Mutating a minibinder against a DUF3016 domain-containing protein

The surface in question, on a DUF3016 domain-containing protein from Oceanospirillales, consists of strands and loops rich in lysine and arginine beside a helix bearing two tryptophans. All structures and outcomes described here come from computational prediction, with nothing measured in a laboratory.

Target sequence: MKTHPVFTIVALMFVLFWPSHSFAADCLAERFPDRFHTEQQIRDLVQPVLPVYKRINKRKTLVLETVSVSRDGCDLSLTFHGKLKRKIRKDPSATVVMKTTMGVDDLCVLEDLRVSHVNISSTPGWVDNWVRDKANDIVKEQFTGKCLSIGS

Starting binder sequence: GDEDEEDEDEADWLDDKIEELSGGGSLSAADAEFAEFIQDTEDAKGVDAAKFIVDMYIEAKKAGAKNPKDVLLKKLKKQPQYQEIYEALKAA

Computed backbone of the complex, before any changes:
């Protein structure tokens, strides 16, 4: 009786505290959601730079025209829509998804963006892989060094 | 950097092949689709593979083939080293 009730209470306390270690990745946006409008702030940093053009090769240019930003906890996803300009046929649509994770106190989340997904409509899948590598170059060149601003 | 120049359109080997395909006019829808596939092949497999494939297509066209793509598919199906190109062309 004594060991059962006490052990059960301690075990429940461990279960309740286990999700607390998940909070070790909590960022300013999660800790202060009313003060950080991270999706809006990132959109406001990125939208004025668009459209962005990156020459893939001598015949093709990736064009990123619009962006949508979503946040899930401290994870950010930037979804770009645009097209792959090409020489001979109509420009297919392009979708590029870029991801980053905000740190606990880090306001410079755009420094570590990386391409997670590329889709070019109506093309073989091996083309998507090649374009993904070039899109990653765009991310690093255009958005490195941009930071969220607080109260400015 | 001199190596960062963006003036590479002067060395586009495909322009001569497009001229040969069109005979100086507009490309047919089929030939335009194939020319786009060749650009994708160069990106994925390199220029030598792309040149080989376009030369086979042009050769079939010059031989009077009604559907040069089908001739090319039949030739590529027999060659295991071109199986990835064959599957991509078939799906295109």

The starting binder has 92 residues, is strongly acidic near its N-terminus, and cannot be placed reliably on the target. Each design mutates the best binder so far, called the template, and is compared with it. Mutated residues always belong to the binder.

(1) E6A+D12H+A35T removes acidic side chains from the N-terminal loop and helix 1, and adds a hydroxyl to helix 2. With the template's position unsettled, none of these residues has a known partner. The modelled interaction gets weaker, and the mutations are dropped. This design is also unplaced, so contacts cannot explain the decline.

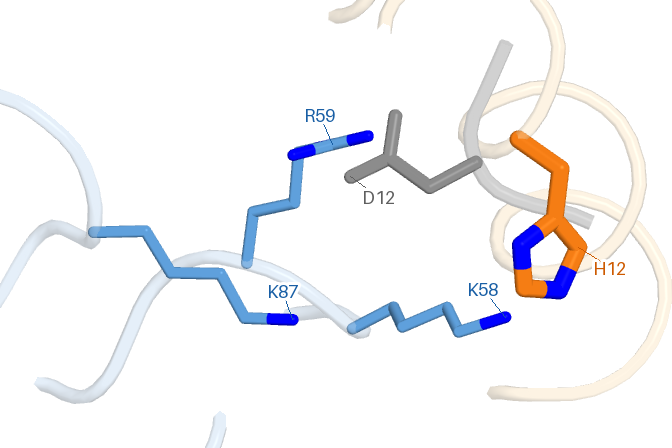
D12H near target K58, R59 and K87, with the old side chain gray, the new one orange and target residues blue. Only one of the repeated predictions is pictured each time, with dashes for its possible hydrogen bonds; the text follows the consensus of the predictions, so the two can differ.

(2) D12W+A44M+E84F puts large hydrophobic side chains into helices 1, 2 and 5, again at positions without established contacts. The result is a weaker modelled interaction, and the starting binder remains the template. The added bulk yields no dependable binding mode, and no single mutation can be blamed.

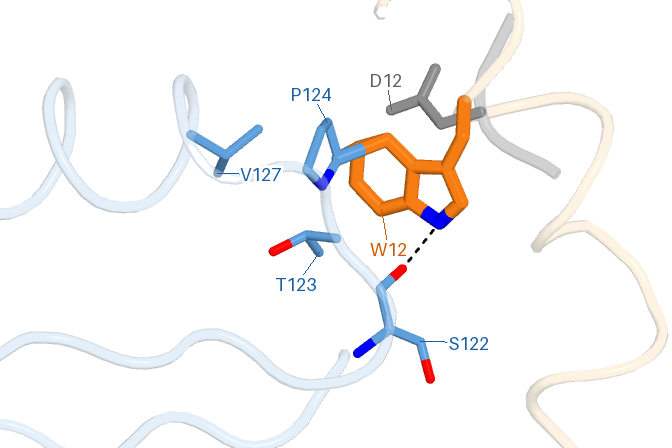
D12W with target S122, T123, P124 and V127, the old binder superposed on the new pose.

(3) E8Q+E33I replaces glutamates in helices 1 and 2, neither of which has a defined partner. The modelled interaction gets stronger, and this design becomes the template. The binder now has a defined position, with I33 against target R89 and Q8 making no lasting contact. Isoleucine may suit the hydrocarbon stem of the arginine, although the two mutations are not separated here.

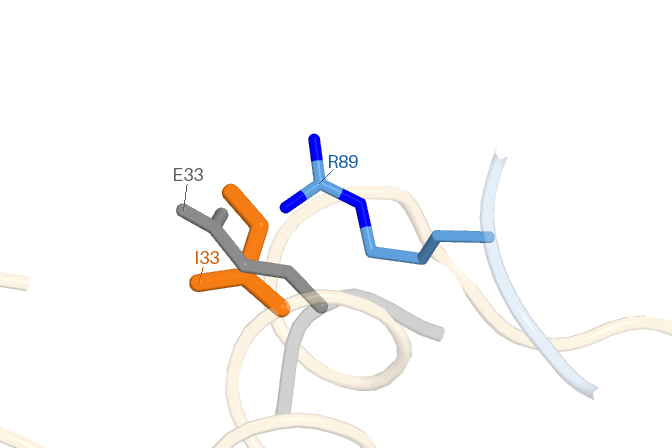
E33I beside target R89.

(4) A44V enlarges a helix 2 alanine that rests against target W126. This single change strengthens the modelled interaction and is carried forward. V44 reaches both W126 and W130 of the target, while binder L14 loses its contact with target R59. The branched side chain probably fills more of the hydrophobic space between the indole rings.

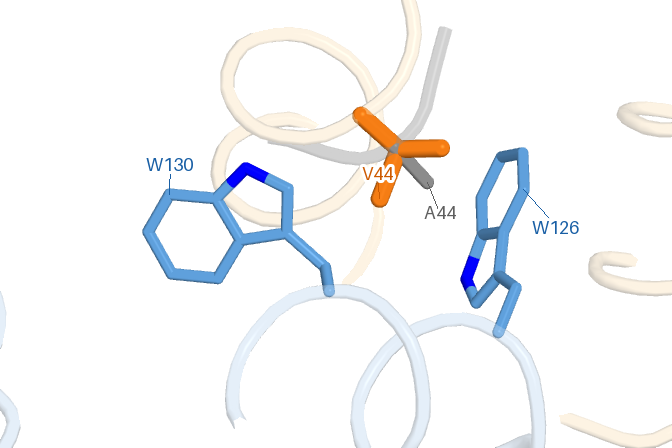
A44V with target W126 and W130.

(5) G1N+E36Q+D43P alters the N-terminal glycine, which grazes target K54 and Q142, and two acids in helix 2. E36 forms a salt bridge with target R86, while D43 hydrogen-bonds to target N57, pairs with K60, and meets W130 through packing and a backbone hydrogen bond. The modelled interaction weakens, so the template stays. N1 has no stable partner, Q36 hydrogen-bonds to target R86 and R89, and P43 retains only the packing against W130. Binder E84 and I85 also lose target W126. Proline is a plausible culprit, since it removes the polar bonds at 43 and tends to distort helices.

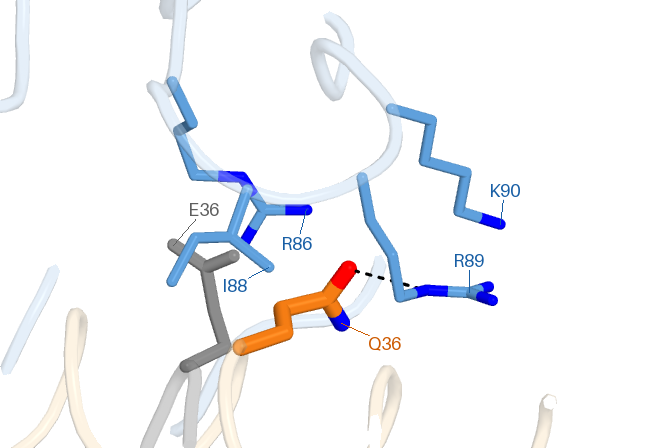
E36Q among target R86, I88, R89 and K90.

(6) D2N+V44A neutralizes a loop aspartate with no regular partner and shrinks the valine that touches target W126 and W130. A weaker modelled interaction follows, and both mutations are discarded. N2 only brushes target E141, and A44 keeps W126 but no longer reaches W130. That loss mirrors design 4 and is the likelier cause.

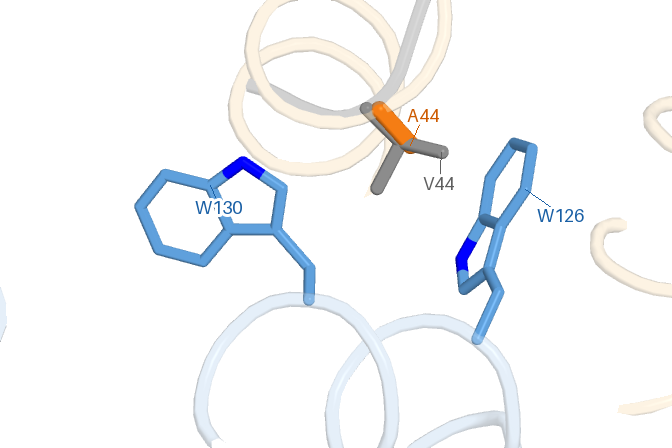
V44A next to target W126 and W130.

(7) D12E+D43F lengthens the helix 1 aspartate that forms salt bridges with target K58 and R59, and puts an aromatic ring in place of the aspartate that engages N57, K60 and W130. The modelled interaction gets much weaker, and the template is retained. The binder can no longer be positioned with confidence. D12E preserves its charge, so suspicion falls on F43, which cannot reproduce the carboxylate's bonds.

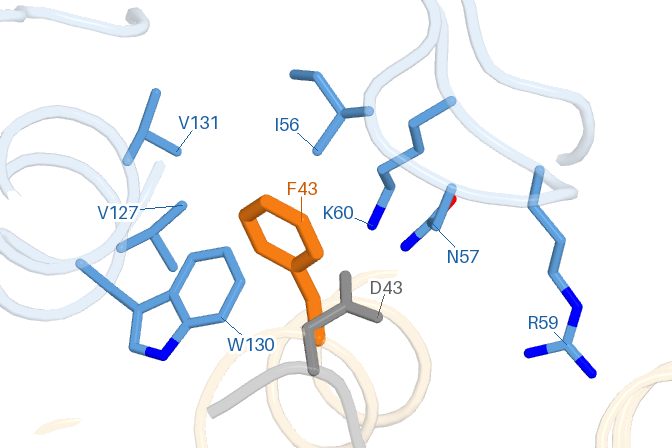
D43F amid target I56, N57, R59, K60, V127, W130 and V131.

(8) Q39D adds a negative charge to helix 2, where the glutamine lies against target R59 and I88. The modelled interaction is essentially unchanged, and the mutation is not adopted. D39 forms salt bridges with target R59 and K60 but loses I88, while binder D12 and D15 pair with target K87. The new ion pairs may merely offset the lost packing.

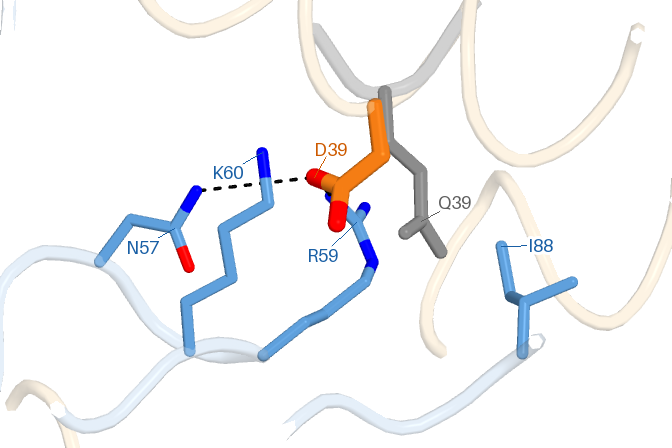
Q39D with target N57, R59, K60 and I88.

(9) D7T removes a charge from the N-terminal loop, at a residue that only skims target R55. The strength of the modelled interaction stays about level, and the template stands. T7 has no persistent contact, which suggests that the aspartate contributes little in this template.

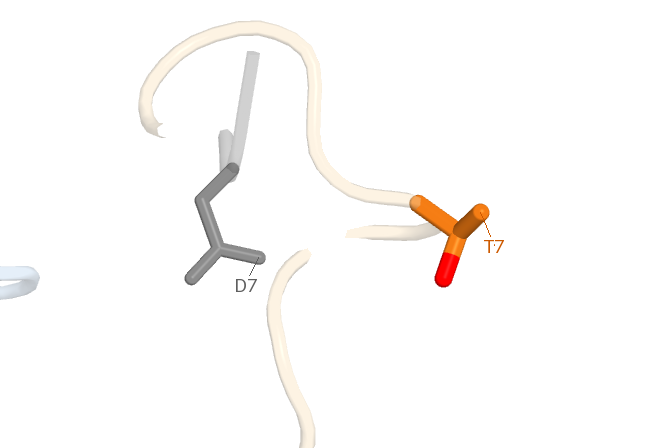
D7T, the old binder superposed on the new pose, with no target residue close enough to show.

(10) D2E+E10D swaps one acid for the other at two positions. D2 in the loop has no fixed partner, and E10 in helix 1 lightly touches target K58. The modelled interaction hardly moves, and neither mutation is kept. Neither new residue engages the target consistently, as might be expected of conservative changes at the periphery.

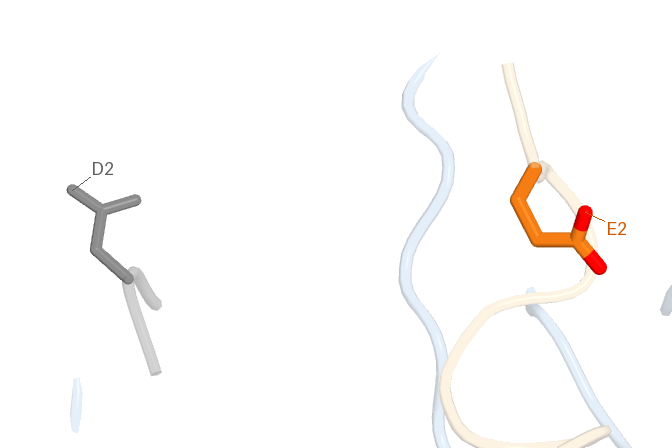
D2E, the old binder overlaid on the new pose, with no target residue within drawing range.

(11) D43V changes only the helix 2 aspartate that contacts target N57, K60 and W130. The modelled interaction weakens sharply, and D43 stays. The design has no reliable placement on the target. Because this mutation stands alone, it ties the loss to position 43. Proline, phenylalanine and valine all lack the carboxylate, which appears to anchor helix 2 where the basic patch meets the tryptophan helix.

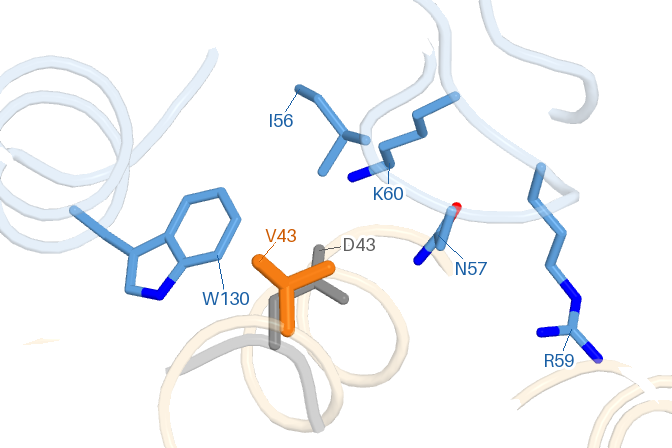
D43V with target I56, N57, R59, K60 and W130.

(12) I33A+V44A trims two hydrophobic residues in helix 2, the first lying against target R89 and the second against W126 and W130. The modelled interaction becomes far weaker, and the design is set aside. A33 scarcely reaches R89, A44 loses W130, and binder E84 loses W126. The drop exceeds that of design 6, which also carried V44A, suggesting that bulk at 33 matters in this template.

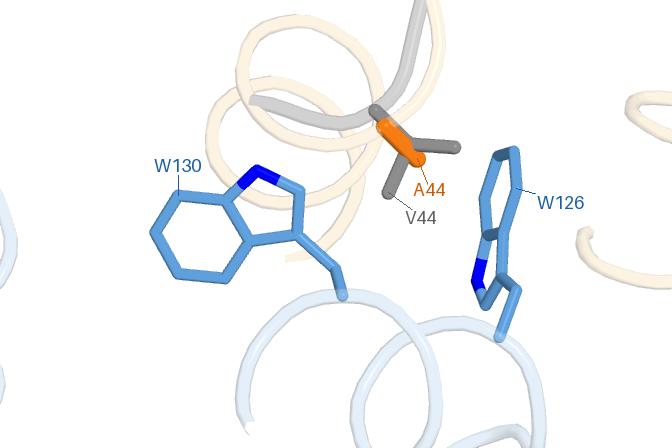
V44A alongside target W126 and W130.

(13) E3L+I58L changes a glutamate in the N-terminal loop and an isoleucine in binder helix 3, neither in sustained contact with the target. The modelled interaction gets stronger, and both mutations enter the template. Neither leucine makes a lasting target contact, so the contacts do not explain the gain. An indirect effect on the binder's own structure is possible.

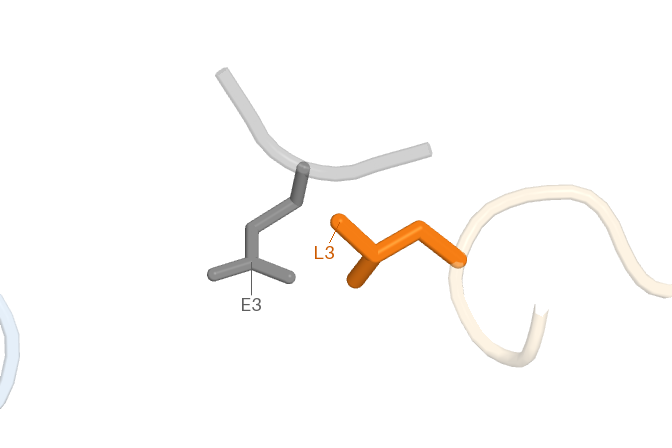
E3L, the old binder superposed on the new pose, with no target residue near enough to show.

(14) D2N+E36Q+Q39D combines a change at the unengaged D2 with two in helix 2. In this template E36 forms salt bridges with target R86 and R89, and Q39 lies against R59 and I88. The combination weakens the modelled interaction and is not kept. N2 remains free, Q36 touches target R86, I88 and R89 without ion pairing, and D39 gains salt bridges with R59 and K60. Binder D15 also pairs with target K58 and R59. The new bridges may not repay those lost at 36, though no one mutation is isolated.

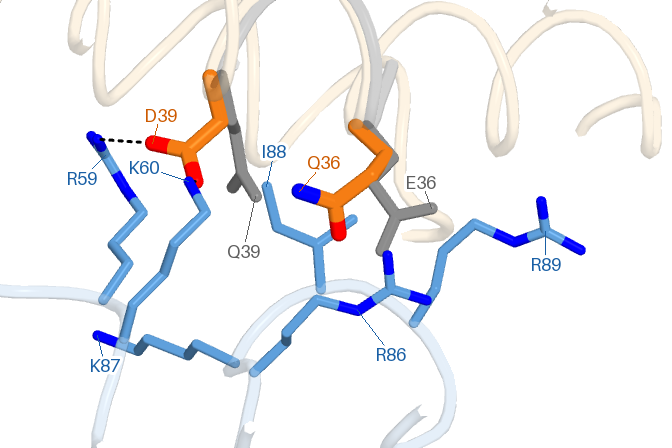
E36Q and Q39D with target R59, K60, R86, K87, I88 and R89.

(15) D7Y+E10Q+V44M replaces D7, which now rests against target K58, and E10, which forms a salt bridge with that lysine. It also lengthens the valine adjoining target W126 and W130. The modelled interaction is much weaker, leaving the template in place. No trustworthy binding mode remains. Methionine may crowd the tryptophans, or the loss of acids near K58 may be responsible.

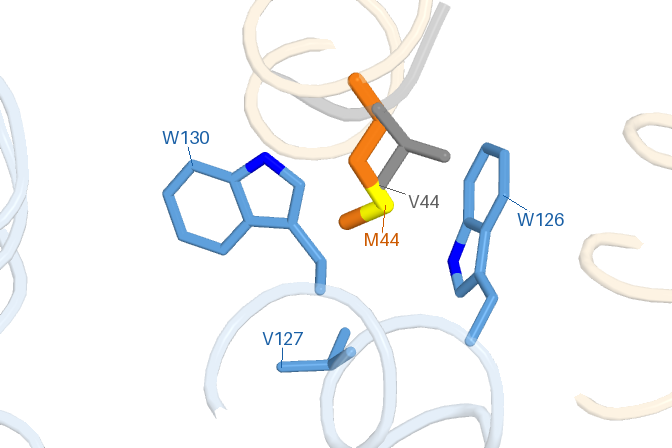
V44M with target W126, V127 and W130.

(16) E36Q+F37L+V44A falls entirely within helix 2. E36 pairs with target R86 and R89, F37 touches W126, and V44 touches both W126 and W130. Together the mutations make the modelled interaction stronger, and all three are carried forward. Q36 still lies against both arginines, L37 keeps W126, and A44 now reaches both tryptophans. Binder D40 gains contact with target W126 and D43 pairs with R59, while binder T41 and I85 lose W126. E36Q and V44A have previously appeared only in weaker predictions, so the smaller residue at 37 may let the helix settle differently, making alanine sufficient at 44. F37L is not tested alone, however.

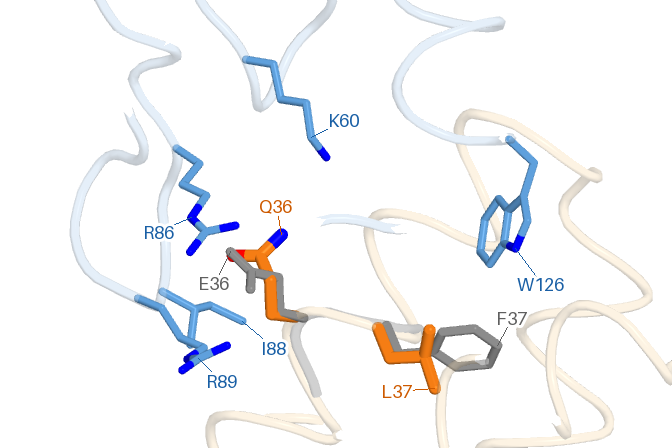
E36Q and F37L with target K60, R86, I88, R89 and W126.

(17) D7M+E84L+I85Y alters a loop residue that grazes target R55 and K58, along with two residues in helix 5. There, E84 sits against target W126 and I85 touches it only lightly. The modelled interaction gets much weaker, and the mutations are discarded. The binder loses its defined position. The helix 5 changes may disturb the fit around W126, but their effect cannot be separated from that of D7M.

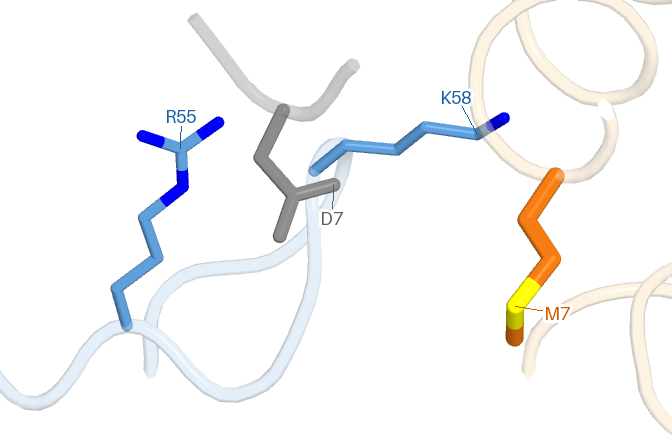
D7M with target R55 and K58, the variant superposed on the earlier design's pose.

(18) D2N+A11N+E42F changes D2 in the loop and A11 in helix 1, neither with a regular partner, and E42 in helix 2, which forms a salt bridge with target R59. A stronger modelled interaction results, and this design becomes the template. N2 stays unengaged, while N11 hydrogen-bonds to R59 and F42 lies against it. Binder E6 gains a salt bridge to the same arginine, and binder L14 also contacts it. Surrounding R59 with polar and hydrophobic partners probably outweighs the lost ion pair, although the credit cannot be divided.

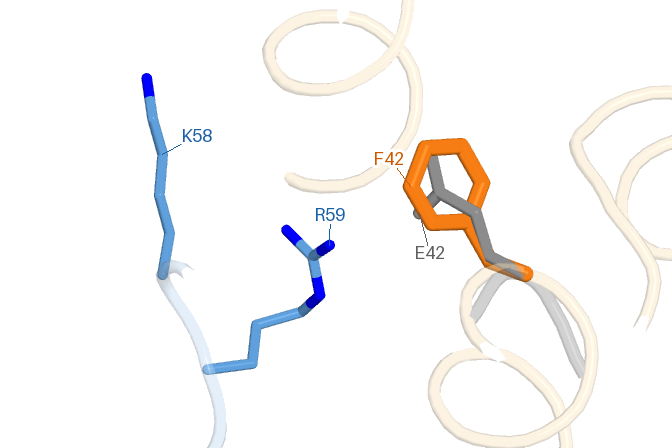
E42F beside target K58 and R59.

Design 18 is the best overall, with a confidently predicted interface and a far stronger modelled interaction than the starting binder. It carries D2N+E3L+E8Q+A11N+E33I+E36Q+F37L+E42F+I58L, with position 44 back at alanine.

Final binder sequence: GNLDEEDQDENDWLDDKIEELSGGGSLSAADAIFAQLIQDTFDAKGVDAAKFIVDMYLEAKKAGAKNPKDVLLKKLKKQPQYQEIYEALKAA

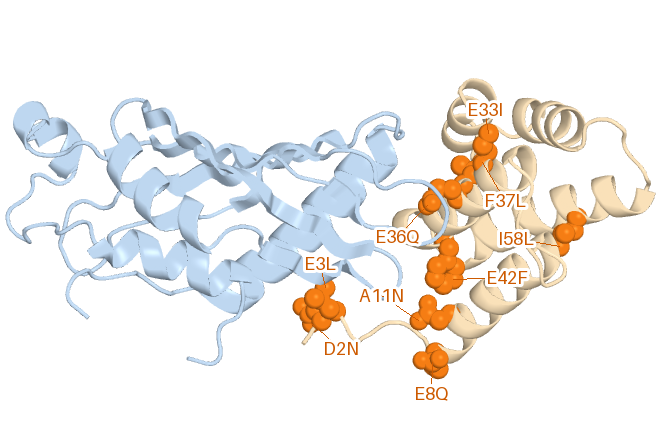
The whole final complex, with the target pale blue, the binder pale orange and side chains that differ from the start as orange spheres.

The predictions favor a binder whose helix 2 spans the target's basic patch and its tryptophans. The clearest preference is for aspartate at binder position 43, which engages target N57, R59, K60 and W130, with binder D40 also pairing with K60. Around target W126 they favor compact hydrophobic residues, leucine at 37 with alanine at 44, or valine at 44 when 37 is phenylalanine. Binder K45, E84 and A88 complete that surface.

Target R59 is best served in these models by mixed partners: an acid at binder position 6, an amide at 11, and hydrophobic side chains at 14 and 42. Binder I18, A35 and Q39 cover target I88, and binder Q36 lies against R86 and R89. Isoleucine at 33 appears useful early, though it is not among the final contacts.

The predictions argue most firmly against replacing D43 with an uncharged, nonpolar residue. Methionine at 44 and hydrophobic replacements for E84 occur only in weaker designs, always alongside other mutations. Extra salt bridges bring no automatic predicted gain, even on so basic a surface.